User: The only tryptophan in this target, a DUF5082 domain-containing protein from Bacillus, sits in a loop beside a long helical surface. I want to follow a 64-residue minibinder, with two helices, that lies along that surface.

Target: MFGEMLGLSFVKTQLSLKKENLEDLKACKTNLKNIQQEFLESKDKITEPALSSDTWQGSLANKFEFIRDEINTEYQDLKGKQLNEVITKIEDKINTLIDDIDGLKNQITSIEKEIEKQKNKNSHR

Starting binder: MSELIKALENILNLFERLKKIAKDEVDYLDEEDGDDGEAFKEFIRRFDRLIDKVKKLLDIIKEE

Predicted structure:
């Protein structure tokens, strides 16, 4: 009886921690998708305003445009590839946690049935 | 010129705000070991590089 009740308490604690972690990962995924959407909405801000030849010319203008091109490249990689990789890894962790939670629920059910069997044996019936 | 500076400052503020949100989420996940932890760290490093490049553009403009 005491051994089964200690095991139940441990598994219930693990279940609560896994559920909390699952909700945190779901919130994390949502926040990263919102960042991705804000990137999509700011696409034109990366390339505008254009440098006017009336404003800038020469080696500083060339350096500026080179760096702007590098920013656009890094922005596209971050928005797409990098952010998608992170989101996919979080989705994999969410799926693993869902499976873990299902397993812990099954363990709890099994332990609760064993405790009920022992209660019935000990009830002087 | 001032329009260009304003546009770059607006982009910098946007990227710094988005990085802060992303970093808070990734720091929560950073206790993960292995390939997943490295992927999260690389994502933040790329965010930092993007912000640094915008700062370089602002420095170029402000030298003039």
């Amino acid at each position: 009886m005491f051994g089964e009740m200690l095991g139940l308490s441990f598994v219930k604690t693990q279940l609560s921690l896994k559920k909390e972690n699952l909700e945190d990962l779901k919130a994390c995924k949502t926040n990263l998708k919102n960042i991705q959407q804000e990137f999509l909405e700011s696409k034109d801000k990366i390339t505008e305003p254009a440098l006017s030849s009336d404003t800038w010319q020469g080696s500083l203008a060339n350096k500026f445009e080179f760096i702007r091109d590098e920013i656009n490249t890094e922005y596209q990689d971050l928005k797409g590839k990098q952010l998608n990789e992170v989101i996919t890894k979080i989705e994999d962790k969410i799926n693993t946690l869902i499976d873990d939670i299902d397993g812990l629920k099954n363990q709890i059910t099994s332990i609760e049935k064993e405790i009920e069997k022992q209660k019935n044996k000990n009830s002087h019936r | 010129m001032s329009e260009l500076i304003k546009a770059l400052e607006n982009i910098l503020n946007l990227f710094e705000r988005l990085k802060k949100i992303a970093k808070d989420e990734v720091d929560y996940l950073d206790e993960e070991d292995g390939d997943d932890g490295e992927a999260f760290k690389e994502f933040i490093r790329r965010f930092d590089r993007l912000i640094d490049k915008v700062k370089k553009l602002l420095d170029i403009i402000k030298e003039e």

Expert: The structures and binding effects here all come from computation, with nothing measured. Every mutation is in the binder, and each trial is compared with the working design, the best so far.

User: Does the binder bind the target better with Leu50Phe?

Expert: No, it is predicted to bind far worse. Leu50, in the second helix, nestles against the target's Ile71, Glu74 and Tyr75. With phenylalanine no reliable complex emerges, perhaps because the rigid ring is too bulky there.

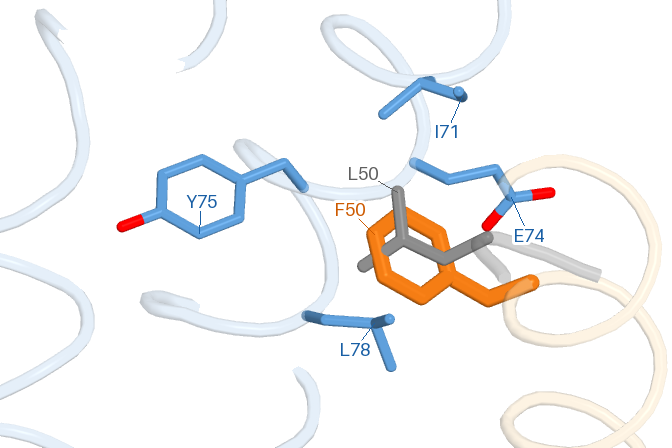
Leu50Phe near the target's Ile71, Glu74, Tyr75 and Leu78, with the old side chain gray, the new orange and target residues blue. Here and below, any dashes link polar atoms that lie close in one sampled model; some don't hold up in repeat predictions, and the text doesn't count them.

User: Does Met1Tyr/Phe47Ala reduce affinity?

Expert: Yes, predicted affinity drops sharply, and the binder's placement becomes uncertain. The terminal Met1 touches the target's Trp56, while Phe47 covers its Phe39 and Leu78. Alanine could leave that greasy patch unfilled, but the two mutations are not separated.

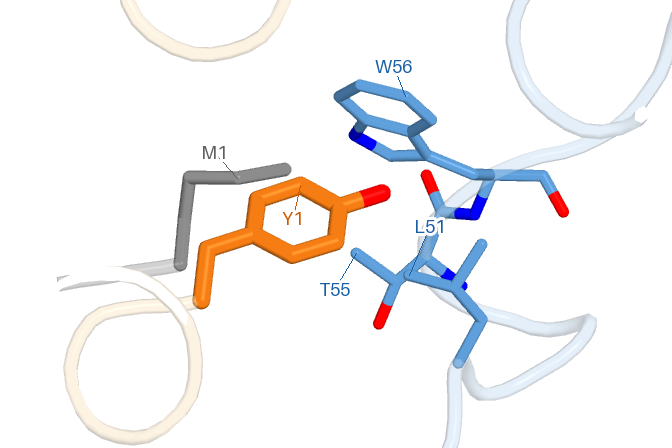
Met1Tyr, laid onto the earlier pose, near the target's Leu51, Thr55 and Trp56.

User: Does binding survive Phe43His intact?

Expert: No, modelled binding weakens greatly, with no dependable pose. Phe43 sits among the target's Leu78, Gln82, Leu83 and Val86. Histidine keeps a ring, but its polar nitrogens probably suit this mostly nonpolar site poorly.

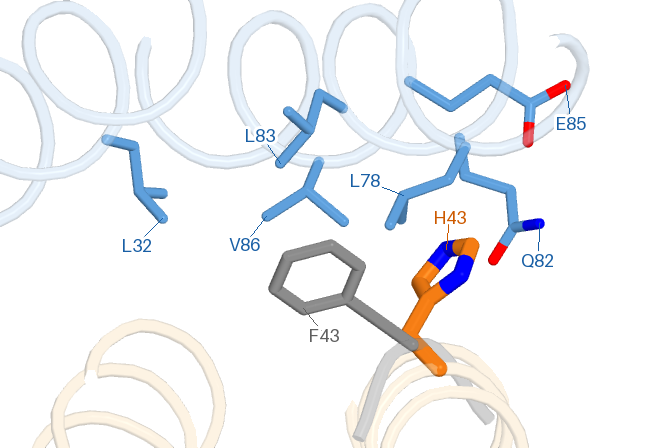
Phe43His amid the target's Leu32, Leu78, Gln82, Leu83, Glu85 and Val86.

User: Would Leu57Pro outcompete the working design?

Expert: No, it is expected to lose badly. Leu57 rests on the target's Phe64, Ile67, Arg68 and Ile71. Proline cannot donate a backbone hydrogen bond, so it may disrupt the second helix as well as remove packing. No clear arrangement is found.

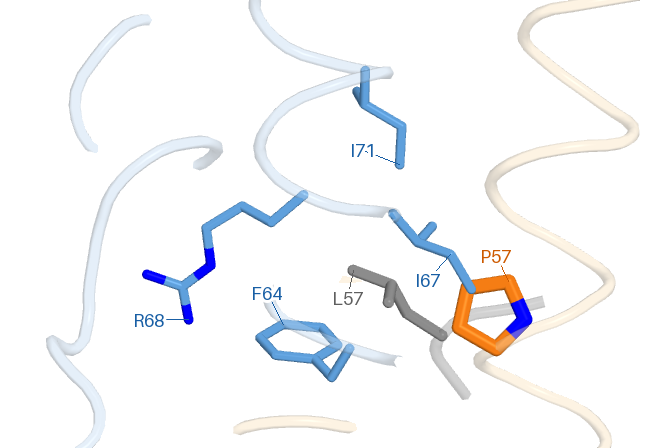
Leu57Pro facing the target's Phe64, Ile67, Arg68 and Ile71.

User: How would you describe the impact of Lys56Pro?

Expert: Strongly negative, by prediction. Lys56 only grazes the target's Ile67, yet the variant cannot be placed with confidence. That points to damage to the helix more than to a lost contact.

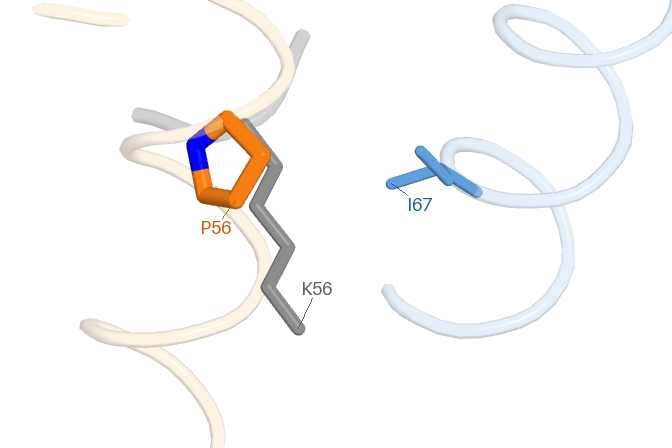
Lys56Pro beside the target's Ile67.

User: Does Ile21Val/Arg46Tyr bind less well than the working design?

Expert: Yes, far less well in the prediction, which settles on no trustworthy pose. Ile21, in the first helix, touches the target's Ile35, and Arg46 forms salt bridges with its Glu74 and Asp77. Valine has less reach and tyrosine lacks the charge, so either could matter.

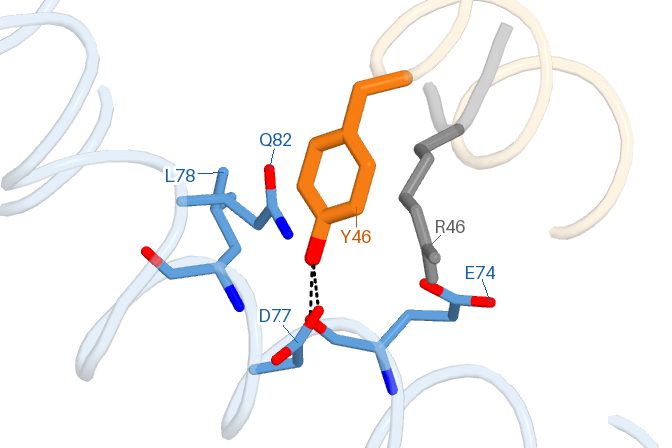
Arg46Tyr near the target's Glu74, Asp77, Leu78 and Gln82.

User: Is binding better with Tyr28Leu?

Expert: Yes, predicted binding improves, and this becomes the working design. Tyr28, at the end of the first helix, hydrogen-bonds to the target's Asp24. Leucine instead lies against its Asn21 and Leu25. The binder's Ala7 and Asn10 also meet the target's Lys45 while other contacts lapse, so a shift of the helix may contribute alongside the nonpolar packing.

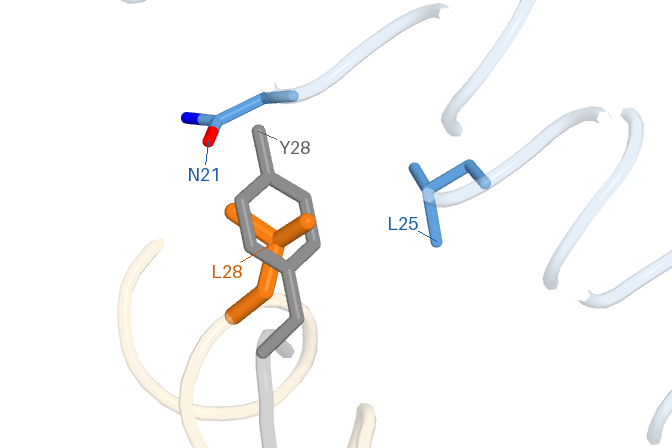
Tyr28Leu near the target's Asn21 and Leu25, with the old binder laid onto the new pose.

User: Does Glu32Asp/Glu64Gln reduce affinity?

Expert: No, it raises the computed affinity, and both mutations are kept. In the connecting loop, Glu32 has no stable partner, whereas Asp32 forms a salt bridge with the target's Lys93. At the tail, Glu64 only skims the target, but Gln64 leans on its Trp56 and hydrogen-bonds to the backbone of Thr55. An amide can donate such a bond, unlike a carboxylate. Either mutation may carry the gain.

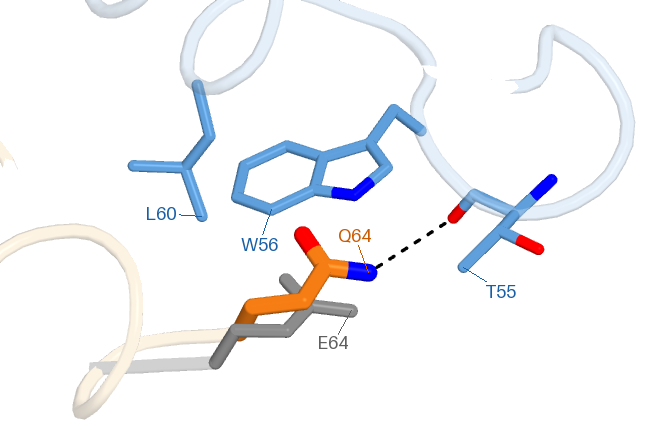
Glu64Gln beside the target's Thr55, Trp56 and Leu60.

User: Does binding survive Glu25Gln?

Expert: Yes, it is predicted to stay about the same, so the working design stands. Both side chains touch the target's Asp24, Leu25 and Cys28. Glutamine removes a negative charge close to Asp24, but that repulsion apparently costs little.

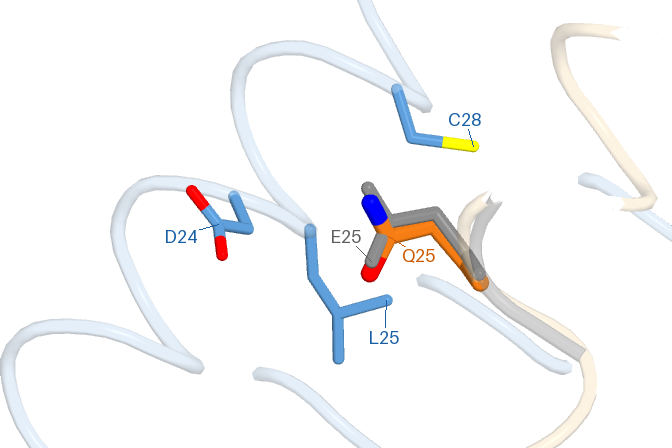
Glu25Gln against the target's Asp24, Leu25 and Cys28.

User: Would Ile21Lys/Asp30Pro outcompete the working design?

Expert: No, the prediction has it losing heavily. Ile21 contacts the target's Asn31, Leu32 and Ile35; lysine keeps Ile35 and adds a salt bridge to Glu38. Neither residue at loop position 30 holds on to the target. Proline might distort the loop, but the contacts do not settle the cause.

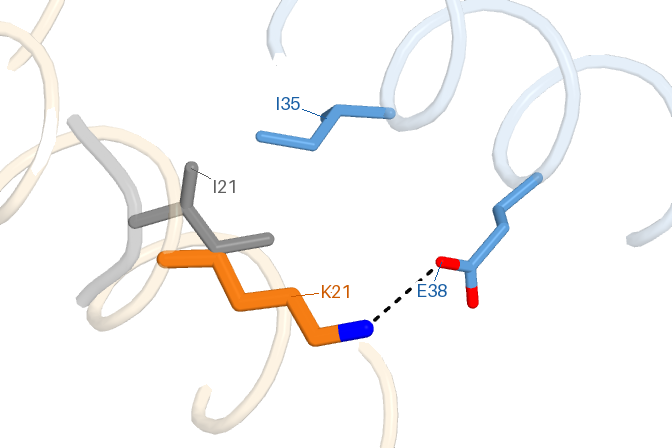
Ile21Lys near the target's Ile35 and Glu38, with the old binder laid onto the new pose.

User: What is the impact of Leu18Asn/Leu29Ile/Asp36Ala/Ile60Val?

Expert: Very negative, as modelled. Asn18 stays on the target's Ile35 and Phe39 and adds a hydrogen bond to Glu38. Ile29 trades the target's Lys93 for Leu25, Cys28 and Ile90. Ala36 loses the salt bridge to its Lys89, and the shorter Val60 meets Leu60 but no longer Trp56. Those last losses are plausible causes, though neither is isolated.

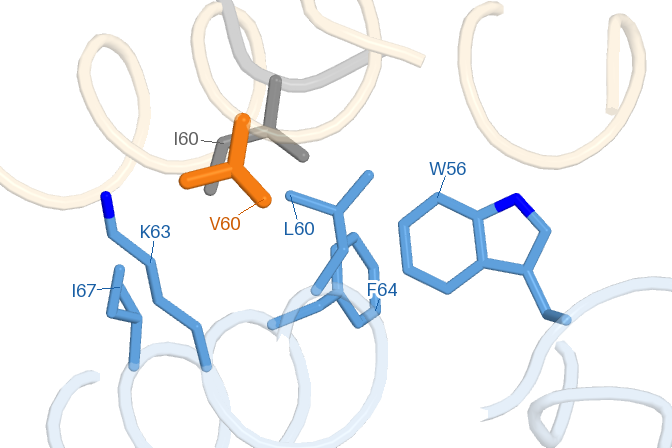
Ile60Val among the target's Trp56, Leu60, Lys63, Phe64 and Ile67.

User: Does Leu28Ile/Arg49Gln bind less well?

Expert: No, about as well by prediction, and it is not adopted. Ile28 keeps the target's Asn21 and Leu25 and adds Lys93, while Gln49 gives up the salt bridge to its Glu74. That bridge may be dispensable, or offset by new packing on the target's Tyr75.

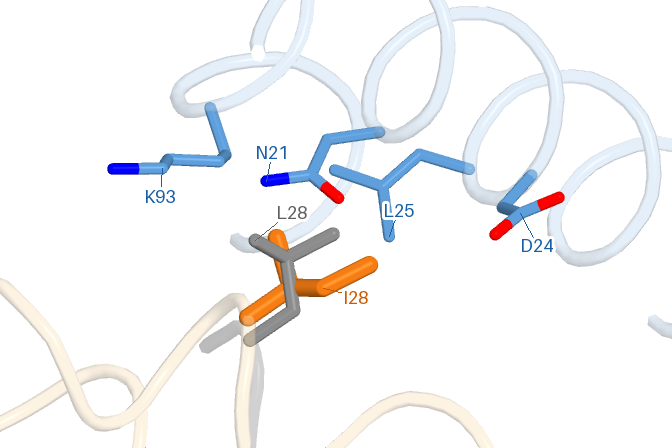
Leu28Ile near the target's Asn21, Asp24, Leu25 and Lys93.

User: Does the binder do better with Ile11Phe?

Expert: No, computed binding is worse. Ile11 lies on the target's Lys45 and Ile46, and phenylalanine also reaches Asp44 and Tyr75. However, the binder's Ala7, Asn10 and Leu14 lose contacts, suggesting that the larger ring displaces the first helix.

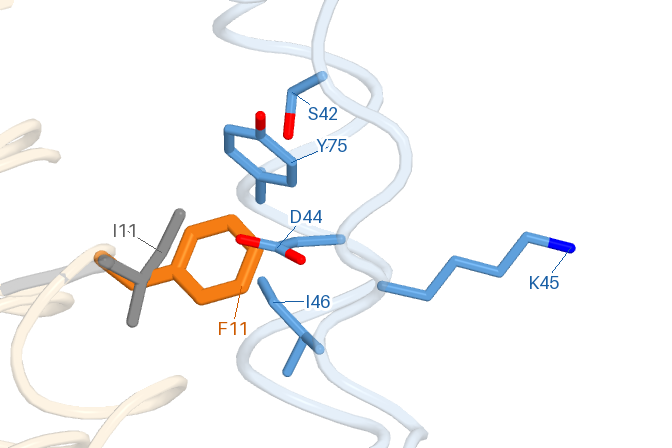
Ile11Phe among the target's Ser42, Asp44, Lys45, Ile46 and Tyr75.

User: Does Lys56Glu reduce affinity?

Expert: No, predicted affinity is about level, so nothing is carried forward. Where lysine brushes the target's Ile67, glutamate rests on it and forms a salt bridge with Lys63. Tolerance of either charge supports the idea that proline's problem here is the backbone.

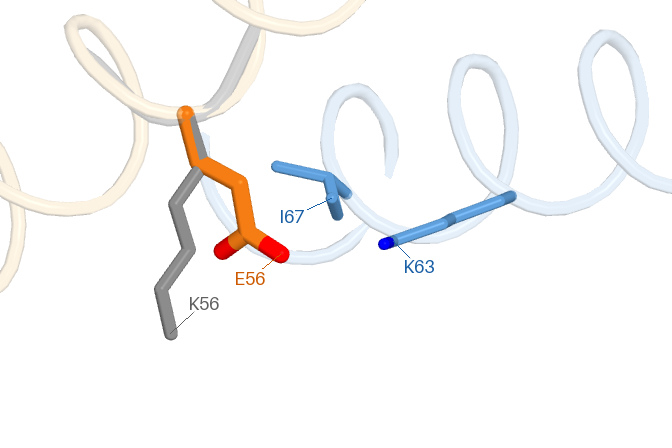
Lys56Glu near the target's Lys63 and Ile67.

User: Does binding come through Ile21Tyr/Leu57Thr intact?

Expert: No, it is predicted to weaken severely, leaving no convincing complex. Tyrosine may crowd the target's Asn31, Leu32 and Ile35, where Ile21 sits. Threonine is smaller and more polar than Leu57, probably a poor match for the target's Phe64, Ile67 and Ile71. Either could be responsible.

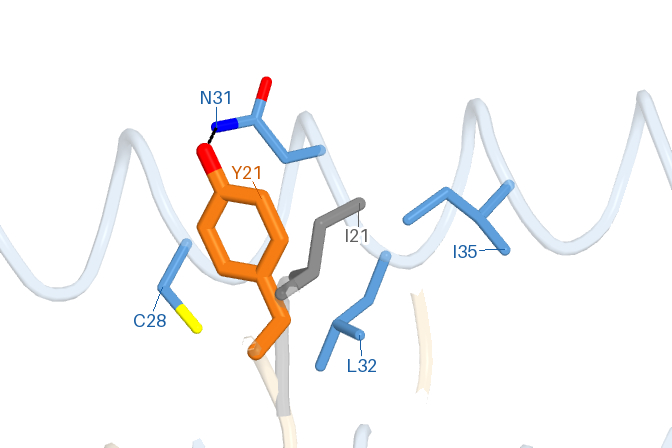
Ile21Tyr near the target's Cys28, Asn31, Leu32 and Ile35.

User: Would Phe40Tyr/Lys53Val outcompete the working design?

Expert: No, it is expected to fall far behind. Tyr40 keeps the target's Val86 but exchanges Ile90 for Lys93. Val53 loses the lysine's salt bridge to the target's Glu70 and its contact with Ile67. Valine also favors helices less, though the blame cannot be assigned.

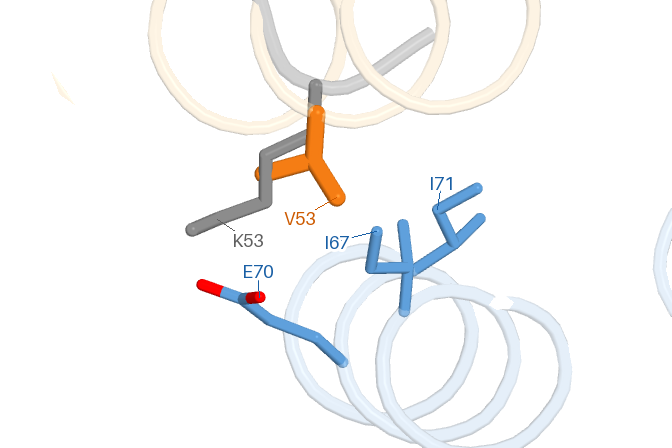
Lys53Val facing the target's Ile67, Glu70 and Ile71.

User: How would you describe the impact of Leu14Phe/Glu25Gln/Leu29Ile/Ile61Ala?

Expert: Positive, according to the prediction, and all four enter the working design. Phe14 retains the target's Glu38 and Phe39, trading Ile35 for Ser42. Gln25 leaves the target's Asp24 and hydrogen-bonds to Asn31. Ile29 adds its Cys28 and Ile90 to Lys93. Ala61 largely withdraws from the target's Trp56 and Phe64, while the binder's Leu4 gains Trp56. Glu25Gln alone makes little difference, so the gain probably needs at least one of the others.

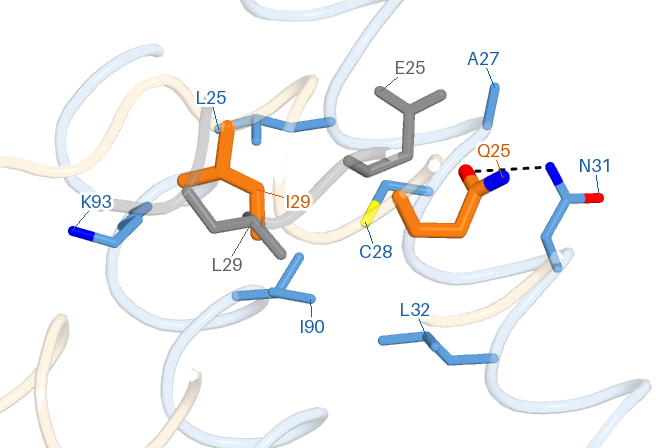
Glu25Gln and Leu29Ile near the target's Leu25, Ala27, Cys28, Asn31, Leu32, Ile90 and Lys93, with the old binder laid onto the new pose.

User: Does Glu3Trp/Phe43Gly bind less well?

Expert: Yes, much less well in the model. Trp3 settles on the target's Pro49, which glutamate hardly reaches. Gly43 abandons the ring's packing against its Leu32, Leu78, Leu83 and Val86. Given the histidine result, that loss is the likelier cause.

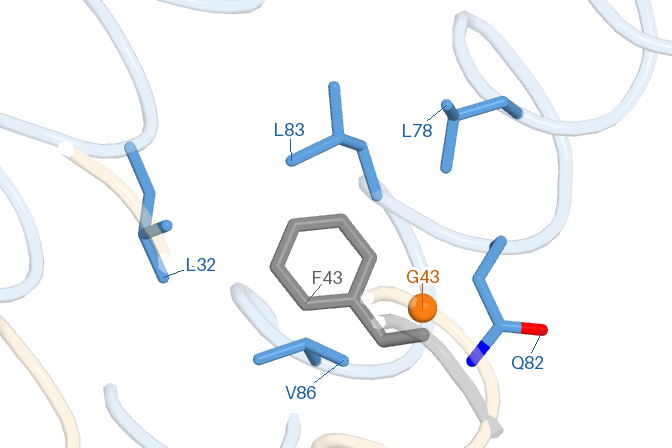
Phe43Gly amid the target's Leu32, Leu78, Gln82, Leu83 and Val86.

User: Is binding better with Leu18Ser/Ile21Lys?

Expert: Yes, it is predicted to be better, and both are kept. Ser18 releases the target's Ile35 and Glu38 but still touches Phe39. Lys21 keeps Ile35 and forms a salt bridge with Glu38, which the binder's Arg17 gives up. The binder's Phe14 gains the target's Tyr75, and Phe15 its Ile71. Serine may make room for this, but neither mutation is isolated. Ile21Lys also appears in the loss with Asp30Pro, so its company seems to matter.

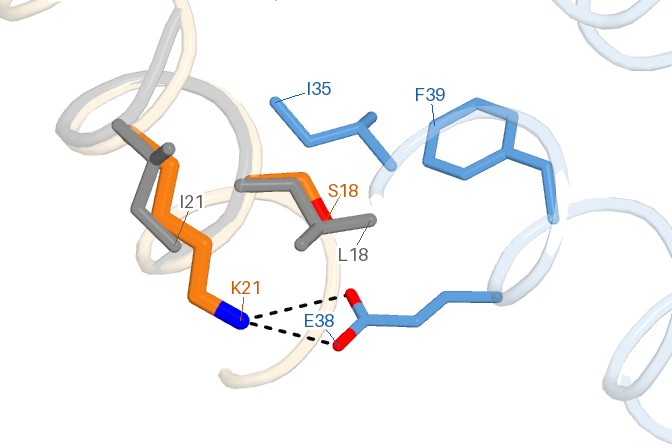
Leu18Ser and Ile21Lys near the target's Ile35, Glu38 and Phe39.

User: Which design comes out best overall?

Expert: That last variant, which carries Leu14Phe/Leu18Ser/Ile21Lys/Glu25Gln/Tyr28Leu/Leu29Ile/Glu32Asp/Ile61Ala/Glu64Gln. It is predicted to bind far better than the start, with a confidently modelled interface.

Final binder: MSELIKALENILNFFERSKKKAKDQVDLIDEDDGDDGEAFKEFIRRFDRLIDKVKKLLDIAKEQ

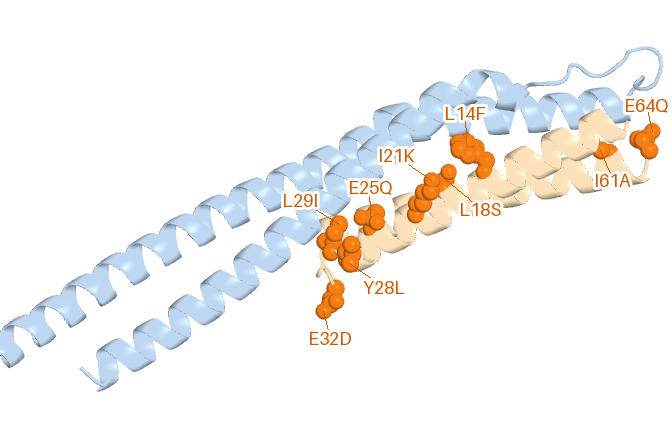
The final complex, with the target pale blue, the binder pale orange and side chains that differ from the start as orange spheres.

User: What does this target want from a binder?

Expert: The predictions favor an unbroken second helix with a well-fitted nonpolar face. The binder's Phe43 fills the site around the target's Leu78, Leu83 and Val86, Leu50 fits against Ile71 and Tyr75, and Leu57 against Phe64 and Ile67. Phe40, Phe47 and Ile60 extend that face, though they are changed only alongside other mutations.

At the edges, the favored design places Arg46 and Lys53 opposite the target's Asp77 and Glu70, and Asp36 opposite its Lys89 and Lys93. The tail's neutral Gln64 lies on the target's Trp56.

The first helix has more room for change. Leucine is favored over tyrosine at 28, and isoleucine over phenylalanine at 11. Phe14, Ser18, Lys21, Gln25 and the loop's Ile29 are supported only in combination.

The predictions argue against proline in the second helix, a polar ring or glycine at 43, and phenylalanine at 50. They also show that an added contact or salt bridge need not mean stronger binding.